# Mutations in a nanobody designed against a Chitinophaga LytTR family protein

The target was a LytTR family DNA-binding domain-containing protein from unclassified Chitinophaga.

Target sequence (possibly one domain of the protein): MNDILFVEAMENYAAIHVPDRKIITHLTLKMLQEHLPATSFVQPHKSYLVAIDKINSIEGNTLYVGAFQIPVSKYQKEETLQRILHNRFLKR

Starting nanobody, numbered sequentially along the chain: QVQLVESGGGLVQPGGRLRLSCAASGFTSRFVYMQWYRQSPGTERELVAAILVGSGSADYGDSVKGRFTISRDNAKTTVYLEMNSLKPEDTATYYCSARYSGRNYWGRGTQVTVSS

Co-folded model of the target and the binder:
């Protein structure tokens, strides 16, 4: 769980990215959100869940997570940025 | 080499005002966020304010909302903490911190003392 970088939704499955490999599951992003710590993940795009602590940088509409570039949709951008910012104030 | 240098601390009376600065150097790209922490002897560090450097969006700890304002300069290498309506409980060492390239960096701190 602490190793998860991000989750990517595909047509019939989700890919859970961890360092050096990915795990395939038939769970949806919504179902995965229900099992993941809500305070540790953000959904910048309908097809992605991203671990906040694994974000390397934010430039324009792109989150950089390891070697991956994750899009931030215009509709979710403000909420995504606020979630990242507010995470700094949560006790864990 | 990455460095954060705080300045602007001092002694003020209750109700007074101070402006802290944190200058960042040795960075080649923008930070994700910069933030101010404070710590009094015998307590845990408290996150006071944070700003997303790119957008300028800011948030605050409950104890300082409405009194403190975090901002950044146009070059986005310096952040400020404008502290108004200061109270004795605001007395602390204030530390600047930045998230850059997956790591957190810290300054050495600047002392703020609010005393009548």
């Amino acid at each position: 769980m602490n190793d998860i970088l991000f989750v990517e939704a595909m047509e019939n499955y989700a890919a859970i990215h961890v360092p050096d490999r990915k795990i395939i599951t038939h769970l949806t992003l919504k179902m995965l959100q229900e099992h993941l710590p809500a305070t540790s993940f953000v959904q910048p795009h309908k097809s992605y869940l991203v671990a906040i602590d694994k974000i390397n940088s934010i430039e324009g509409n792109t989150l950089y997570v390891g070697a991956f570039q994750i899009p931030v949709s215009k509709y979710q951008k403000e909420e995504t940025l606020q979630r990242i910012l507010h995470n700094r104030f949560l006790k864990r | 080499q990455v460095q954060l240098v705080e300045s602007g601390g001092g002694l003020v009376q209750p109700g007074g005002r101070l402006r802290l600065s944190c200058a960042a150097s040795g960075f080649t790209s923008r930070f994700v966020y910069m933030q101010w922490y404070r710590q009094s002897p015998g307590t845990e560090r408290e996150l006071v304010a944070a700003i997303l450097v790119g957008s300028g969006s800011a948030d605050y700890g409950d104890s300082v909302k409405g009194r403190f304002t975090i901002s950044r300069d146009n070059a986005k290498t310096t952040v400020y903490l404008e502290m108004n309506s200061l109270k004795p409980e605001d007395t602390a060492t204030y530390y600047c911190s930045a998230r850059y390239s997956g790591r957190n960096y810290w300054g050495r701190g600047t002392q703020v003392t609010v005393s009548s």

All structures were computed, and every effect on binding is a prediction drawn from them, not a measurement.

## V32W + A50I + R99H

Predicted affinity fell with V32W + A50I + R99H, so the starting design remained the incumbent, the best so far. In it, V32 (CDR1) lay against target strand residues S57 and I58, A50 (CDR2) met target F89, and R99 (CDR3) hydrogen-bonded to the backbone of target D53. The mutant could not be placed reliably. Larger side chains at 32 and 50 may have crowded the interface, but no mutation could be singled out.

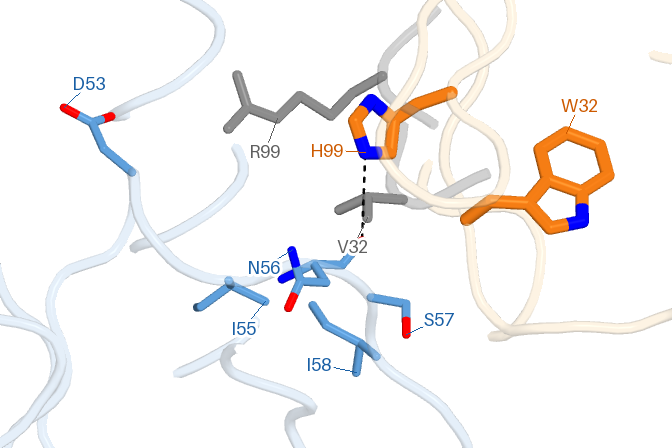
V32W and R99H near target D53 and I55–I58, with old side chains in gray, new ones in orange and target residues in blue. These views use one predicted model apiece and draw its polar contacts as dashes; only those that persist from model to model count as bonds in the text.

## L52Y

L52Y, in CDR2, was expected to reduce affinity and was discarded. The leucine had rested against target helix residues L81 and L85, whereas the tyrosine design gave no dependable complex. A rigid ring with a polar tip probably fitted this aliphatic patch less well.

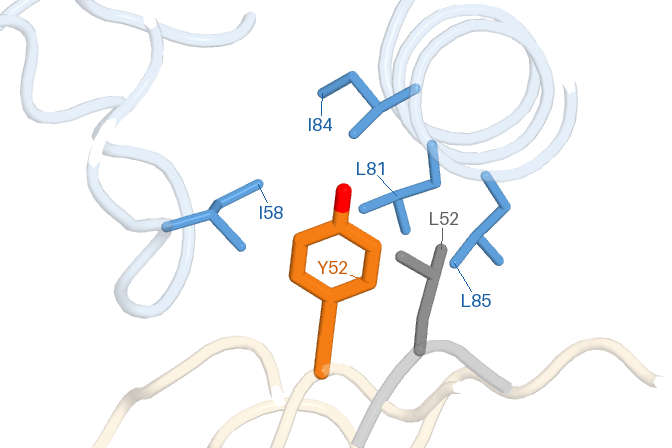
L52Y with target I58, L81, I84 and L85.

## Y33E

With Y33E, in CDR1, predicted affinity rose sharply, and this design became the incumbent. The tyrosine had leaned on target R88 and hydrogen-bonded to it. Glutamate formed a salt bridge with that arginine and also reached target L85. Binder S101 gained a backbone-to-backbone hydrogen bond with target N56, although binder Q35 lost its bond to R88 and binder R99 came close to R88's like charge. Charge pairing, relief from the bulky ring, or both could account for the gain.

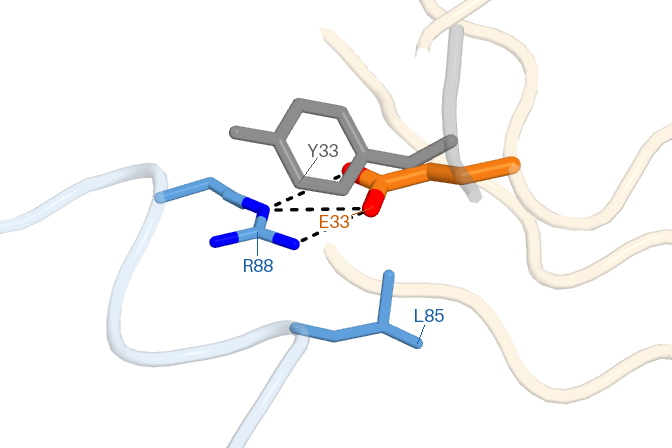
Y33E with target L85 and R88.

## G102V

G102V, in CDR3, lowered predicted affinity and was not kept. Glycine had made no stable contact, while valine touched target K54, and binder R99 recovered its bond to the backbone of target D53. These added contacts did not explain the decline.

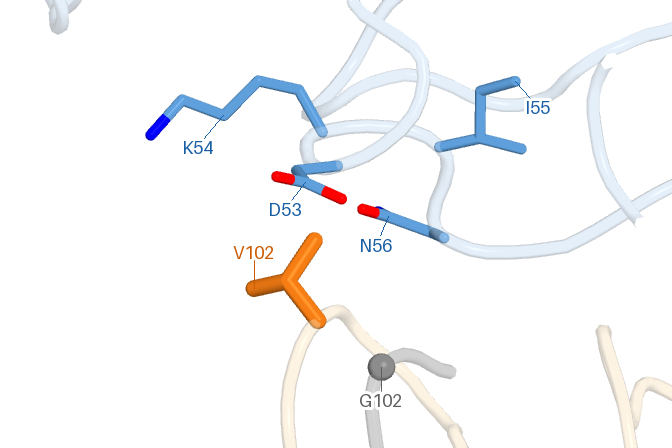
G102V with target D53, K54, I55 and N56.

## S57V

The CDR2 mutation S57V was expected to enhance affinity and entered the incumbent. Serine had only grazed target L81, Q82 and L85, but valine settled against L81 and Q82. Binder D59 also gained contact with target L85 and a hydrogen bond to target H86. A nonpolar side chain probably covered this largely hydrophobic helix face better than a small hydroxyl did.

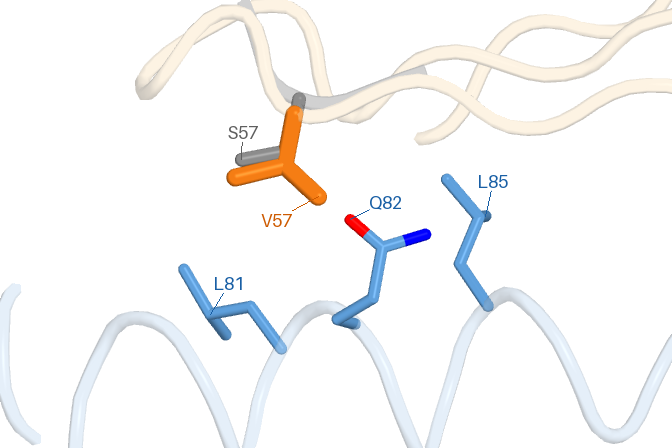
S57V with target L81, Q82 and L85.

## N104D

Predicted affinity dropped with N104D, in CDR3, and the incumbent was unchanged. Neither asparagine nor aspartate made lasting contact with the target, so the contacts offered no explanation.

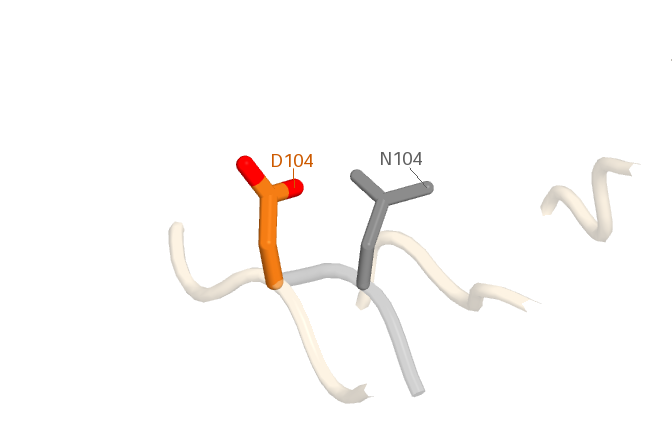
N104D, with no target residue close enough to be drawn.

## F31P + V57L + N104D

F31P + V57L + N104D caused a large fall in predicted affinity and was rejected. In CDR1, F31 had touched target E59, and proline had no stable partner. Leucine at binder position 57 extended the helix contact to target L85, and D104 formed a salt bridge with target R88, but binder D59 lost its bond to target H86. Removal of the aromatic ring may have outweighed the new contacts, although this design could not separate the effects.

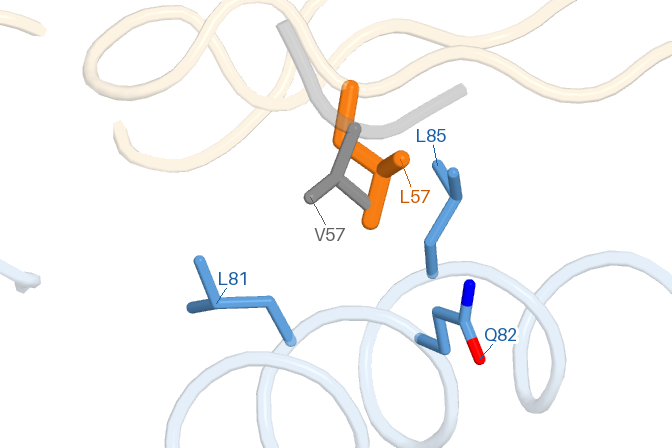
V57L with target L81, Q82 and L85.

## G54E + R99Y + G102V

Together, G54E + R99Y + G102V raised predicted affinity, and all three were carried forward. In CDR2, where glycine had made no stable contact, E54 hydrogen-bonded to the backbone of target G60. Y99 lay against target R88 as the arginine had, but without the like charge. V102 brushed target D53, I55 and N56, where glycine had brushed only N56, and binder Y100 gained contact with target S57.

Relief of charge repulsion and the new hydrogen bond were both plausible contributors. G102V had been unfavorable alone, so its retention did not show that it helped.

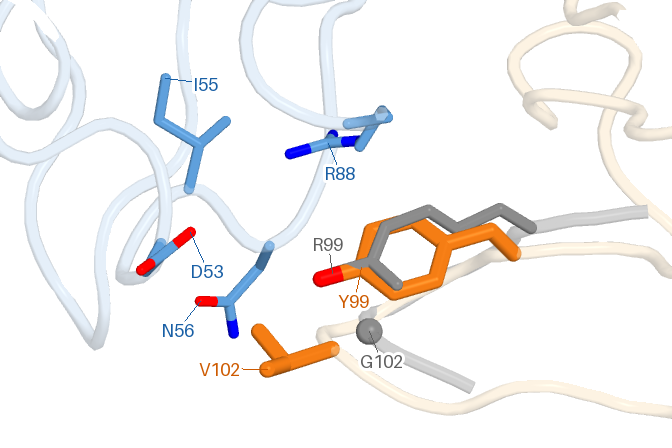
R99Y and G102V with target D53, I55, N56 and R88.

## S101R

Predicted affinity was essentially unchanged by S101R, in CDR3, and the incumbent kept its serine. Both residues made the same backbone-to-backbone hydrogen bond with target N56. Such a bond does not involve the side chain, which probably explained the indifference.

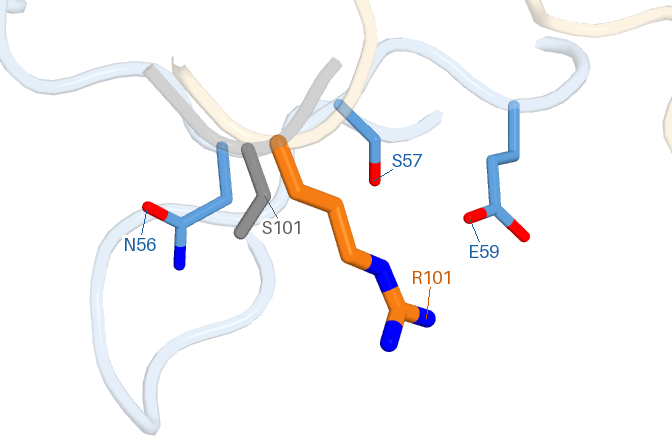
S101R with target N56, S57 and E59.

## E33I + V57L + S101R

The combination E33I + V57L + S101R was expected to enhance affinity and became the incumbent. I33 stayed against target R88 but gave up the salt bridge and the contact with target L85. Binder L57 added L85 to the contacts valine had made with target L81 and Q82. R101 only skimmed target N56, without the backbone bond.

CDR1 also engaged the target strand differently: binder F31 moved from target E59 to target S57 and I58, and binder S29 hydrogen-bonded to E59. Binder E54 lost its bond to target G60, and binder L52 lost contact with target I58. Better nonpolar coverage may have driven the gain, though no mutation was isolated. The salt bridge at position 33 was evidently dispensable in this setting.

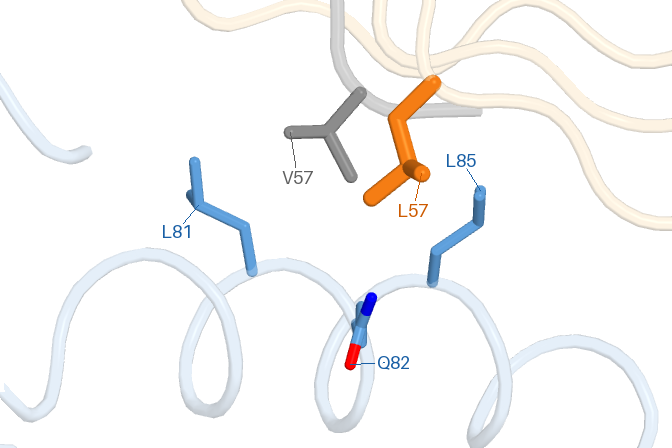
V57L with target L81, Q82 and L85.

## L52F + A58M + D59V

Predicted affinity fell steeply with the CDR2 mutations L52F + A58M + D59V, and none was kept. In the incumbent, L52 met target L81 and L85, and A58 grazed L85. Binder D59 lay against target L85 and F89 while hydrogen-bonding to target H86. No reliable binding mode emerged for the mutant. Valine could not supply that hydrogen bond, and the result echoed L52Y in suggesting that a ring fitted poorly at 52, but the causes were not separable.

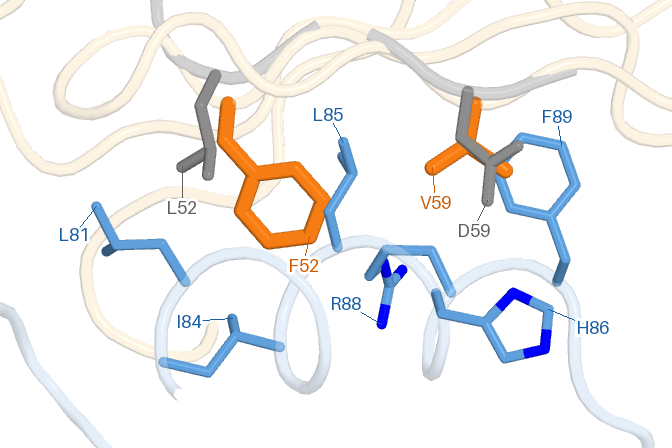
L52F and D59V, laid onto the earlier design's pose, with target L81, I84, L85, H86, R88 and F89.

## S29G + F31P + R101N

S29G + F31P + R101N was expected to reduce affinity, leaving the incumbent in place. G29 lost serine's hydrogen bond to target E59, and P31 lost phenylalanine's contacts with target S57, I58 and I84. Binder V32 took over at the first two of these.

N101 bonded to target N56 both backbone to backbone and through a further hydrogen bond, where arginine had made only slight contact. Binder Y99 gained a bond to the backbone of target D53, while binder D59 lost its bond to target H86. The polar gains in CDR3 apparently did not offset the losses elsewhere.

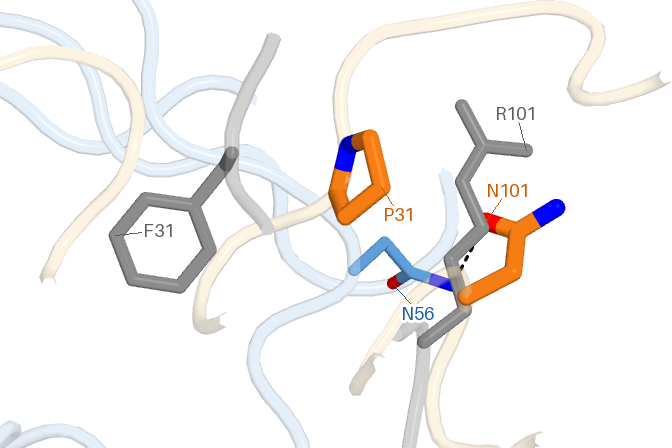
F31P and R101N near target N56, with the old binder laid onto the new pose.

## Y99V

Y99V alone produced a large drop in predicted affinity and was discarded. Tyrosine had lain against target R88, which the shorter valine scarcely reached. Binder N104 also lost its hydrogen bond to R88, and binder F31 its contact with target I84. Position 99 seemed to need enough reach to cover the arginine, and an aromatic ring, which can interact favorably with a cation, offered that without repulsion.

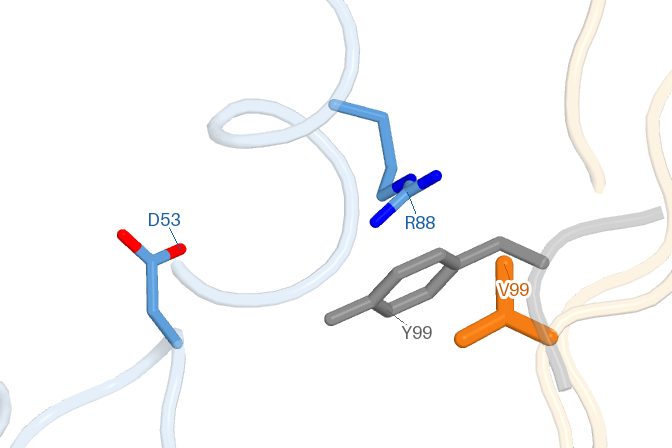
Y99V with target D53 and R88.

## I33Y + D59L + N104W

With I33Y + D59L + N104W, predicted affinity declined sharply, and the incumbent stood. I33 had touched target R88 and N104 had hydrogen-bonded to it, while binder D59 had engaged target L85, H86 and F89. The mutant's position on the target was uncertain. Two large rings may have crowded R88, and leucine could not hydrogen-bond to H86. The earlier gain on replacing Y33 was consistent with a poor fit for tyrosine, without proving it responsible here.

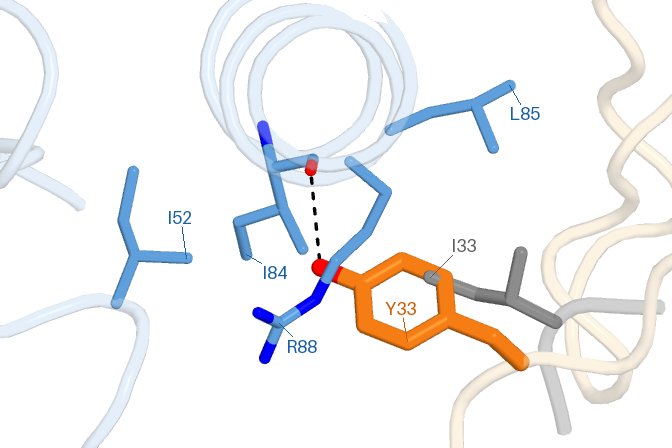
I33Y with target I52, I84, L85 and R88.

## S29F + A58T + N104D

S29F + A58T + N104D lowered predicted affinity and was not adopted. F29 lost serine's bond to target E59, and binder F31 moved from target S57, I58 and I84 back to E59. T58 grazed target L85, as alanine had. D104 turned the hydrogen bond with target R88 into a salt bridge, binder I33 gained contact with L85, and binder E54 regained its bond to target G60.

The disturbance of CDR1 was a plausible cause. However, every design containing N104D had fared worse than its incumbent, with or without the salt bridge.

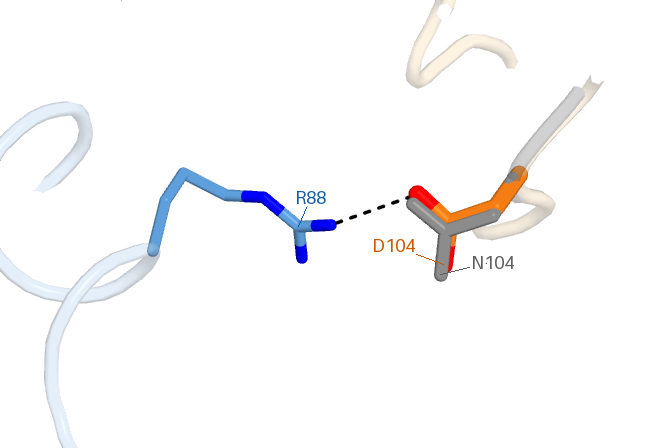
N104D with target R88.

## F31L + I33Q + L57N

F31L + I33Q + L57N was expected to reduce affinity greatly and was rejected. The original side chains had covered separate areas: F31 at target S57, I58 and I84, I33 at target R88, and L57 at target L81, Q82 and L85. The mutant yielded no trustworthy complex. Shrinking the first and making the others polar probably weakened nonpolar packing, although their individual shares were unknown.

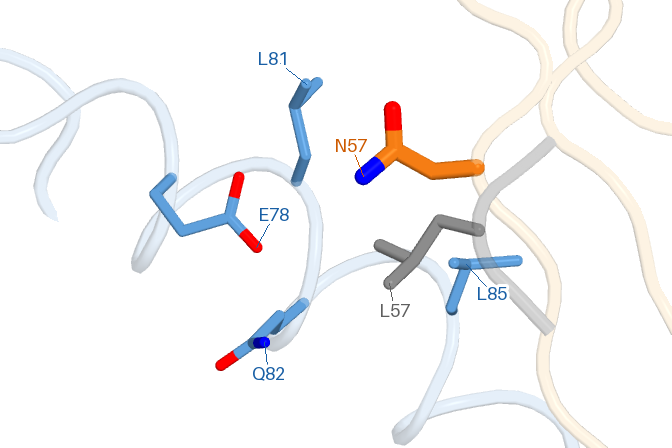
L57N with target E78, L81, Q82 and L85.

## F31P

On its own, F31P made predicted affinity fall steeply, and the incumbent was retained. Proline kept none of phenylalanine's contacts with target S57, I58 and I84. The binder shifted, bringing its V32 against target S57 and I58. The ring probably anchored CDR1 between strand and helix, though proline may also have distorted the loop. This supported a role for F31P in the two earlier declines that included it.

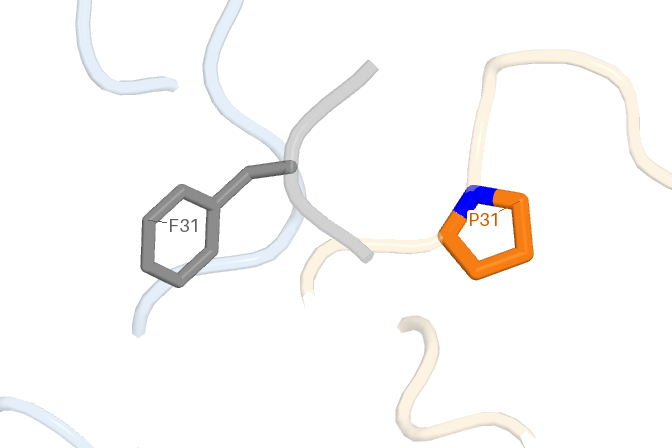
F31P, with the old binder laid onto the new pose and no target residue close enough to be drawn.

## Final design

The best design overall came from E33I + V57L + S101R. Relative to the start it carried Y33I + G54E + S57L + R99Y + S101R + G102V, with much higher predicted affinity and a confidently modeled interface.

Final sequence: QVQLVESGGGLVQPGGRLRLSCAASGFTSRFVIMQWYRQSPGTERELVAAILVESGLADYGDSVKGRFTISRDNAKTTVYLEMNSLKPEDTATYYCSAYYRVRNYWGRGTQVTVSS

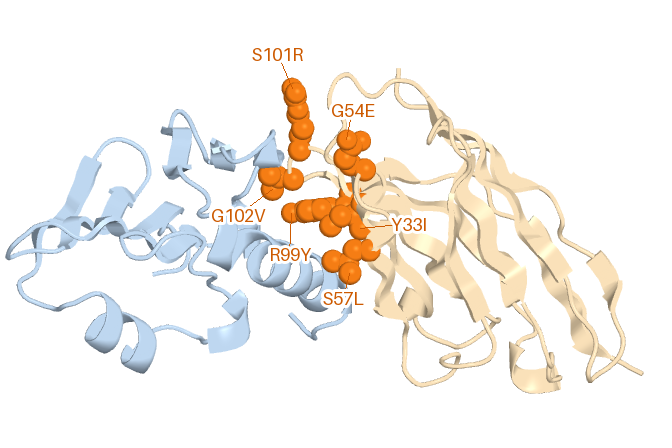
The final complex, with the target in pale blue, the binder in pale orange and side chains that differ from the start as orange spheres.

## What the predictions favored

At target R88, the predictions favored a surrounding set of binder side chains: aromatic Y99, I33 and framework L47 for packing, and Q35 and N104 for hydrogen bonds. At binder position 33, glutamate was much preferred to tyrosine, and isoleucine served in the final combination. A salt bridge to R88 was neither required nor a guarantee of improvement.

On the target helix face around L81 and L85, they favored aliphatic residues, with leucine at binder position 52 and valine or leucine at 57. Binder A50 and L47 covered target F89, and binder D59 supplied a hydrogen bond to target H86, although these were never mutated alone. Along the target strand, they favored F31, reaching target S57, I58 and nearby I84, with binder S29 bonded to target E59. Binder position 101 tolerated serine or arginine.

The clearest mutations to avoid, each unfavorable alone, were F31P, Y99V, L52Y and N104D. G102V was also unfavorable alone and survived only in combination. More tentatively, the predictions argued against a positive charge at binder position 99, a nonpolar residue at 59 and a polar one at 57.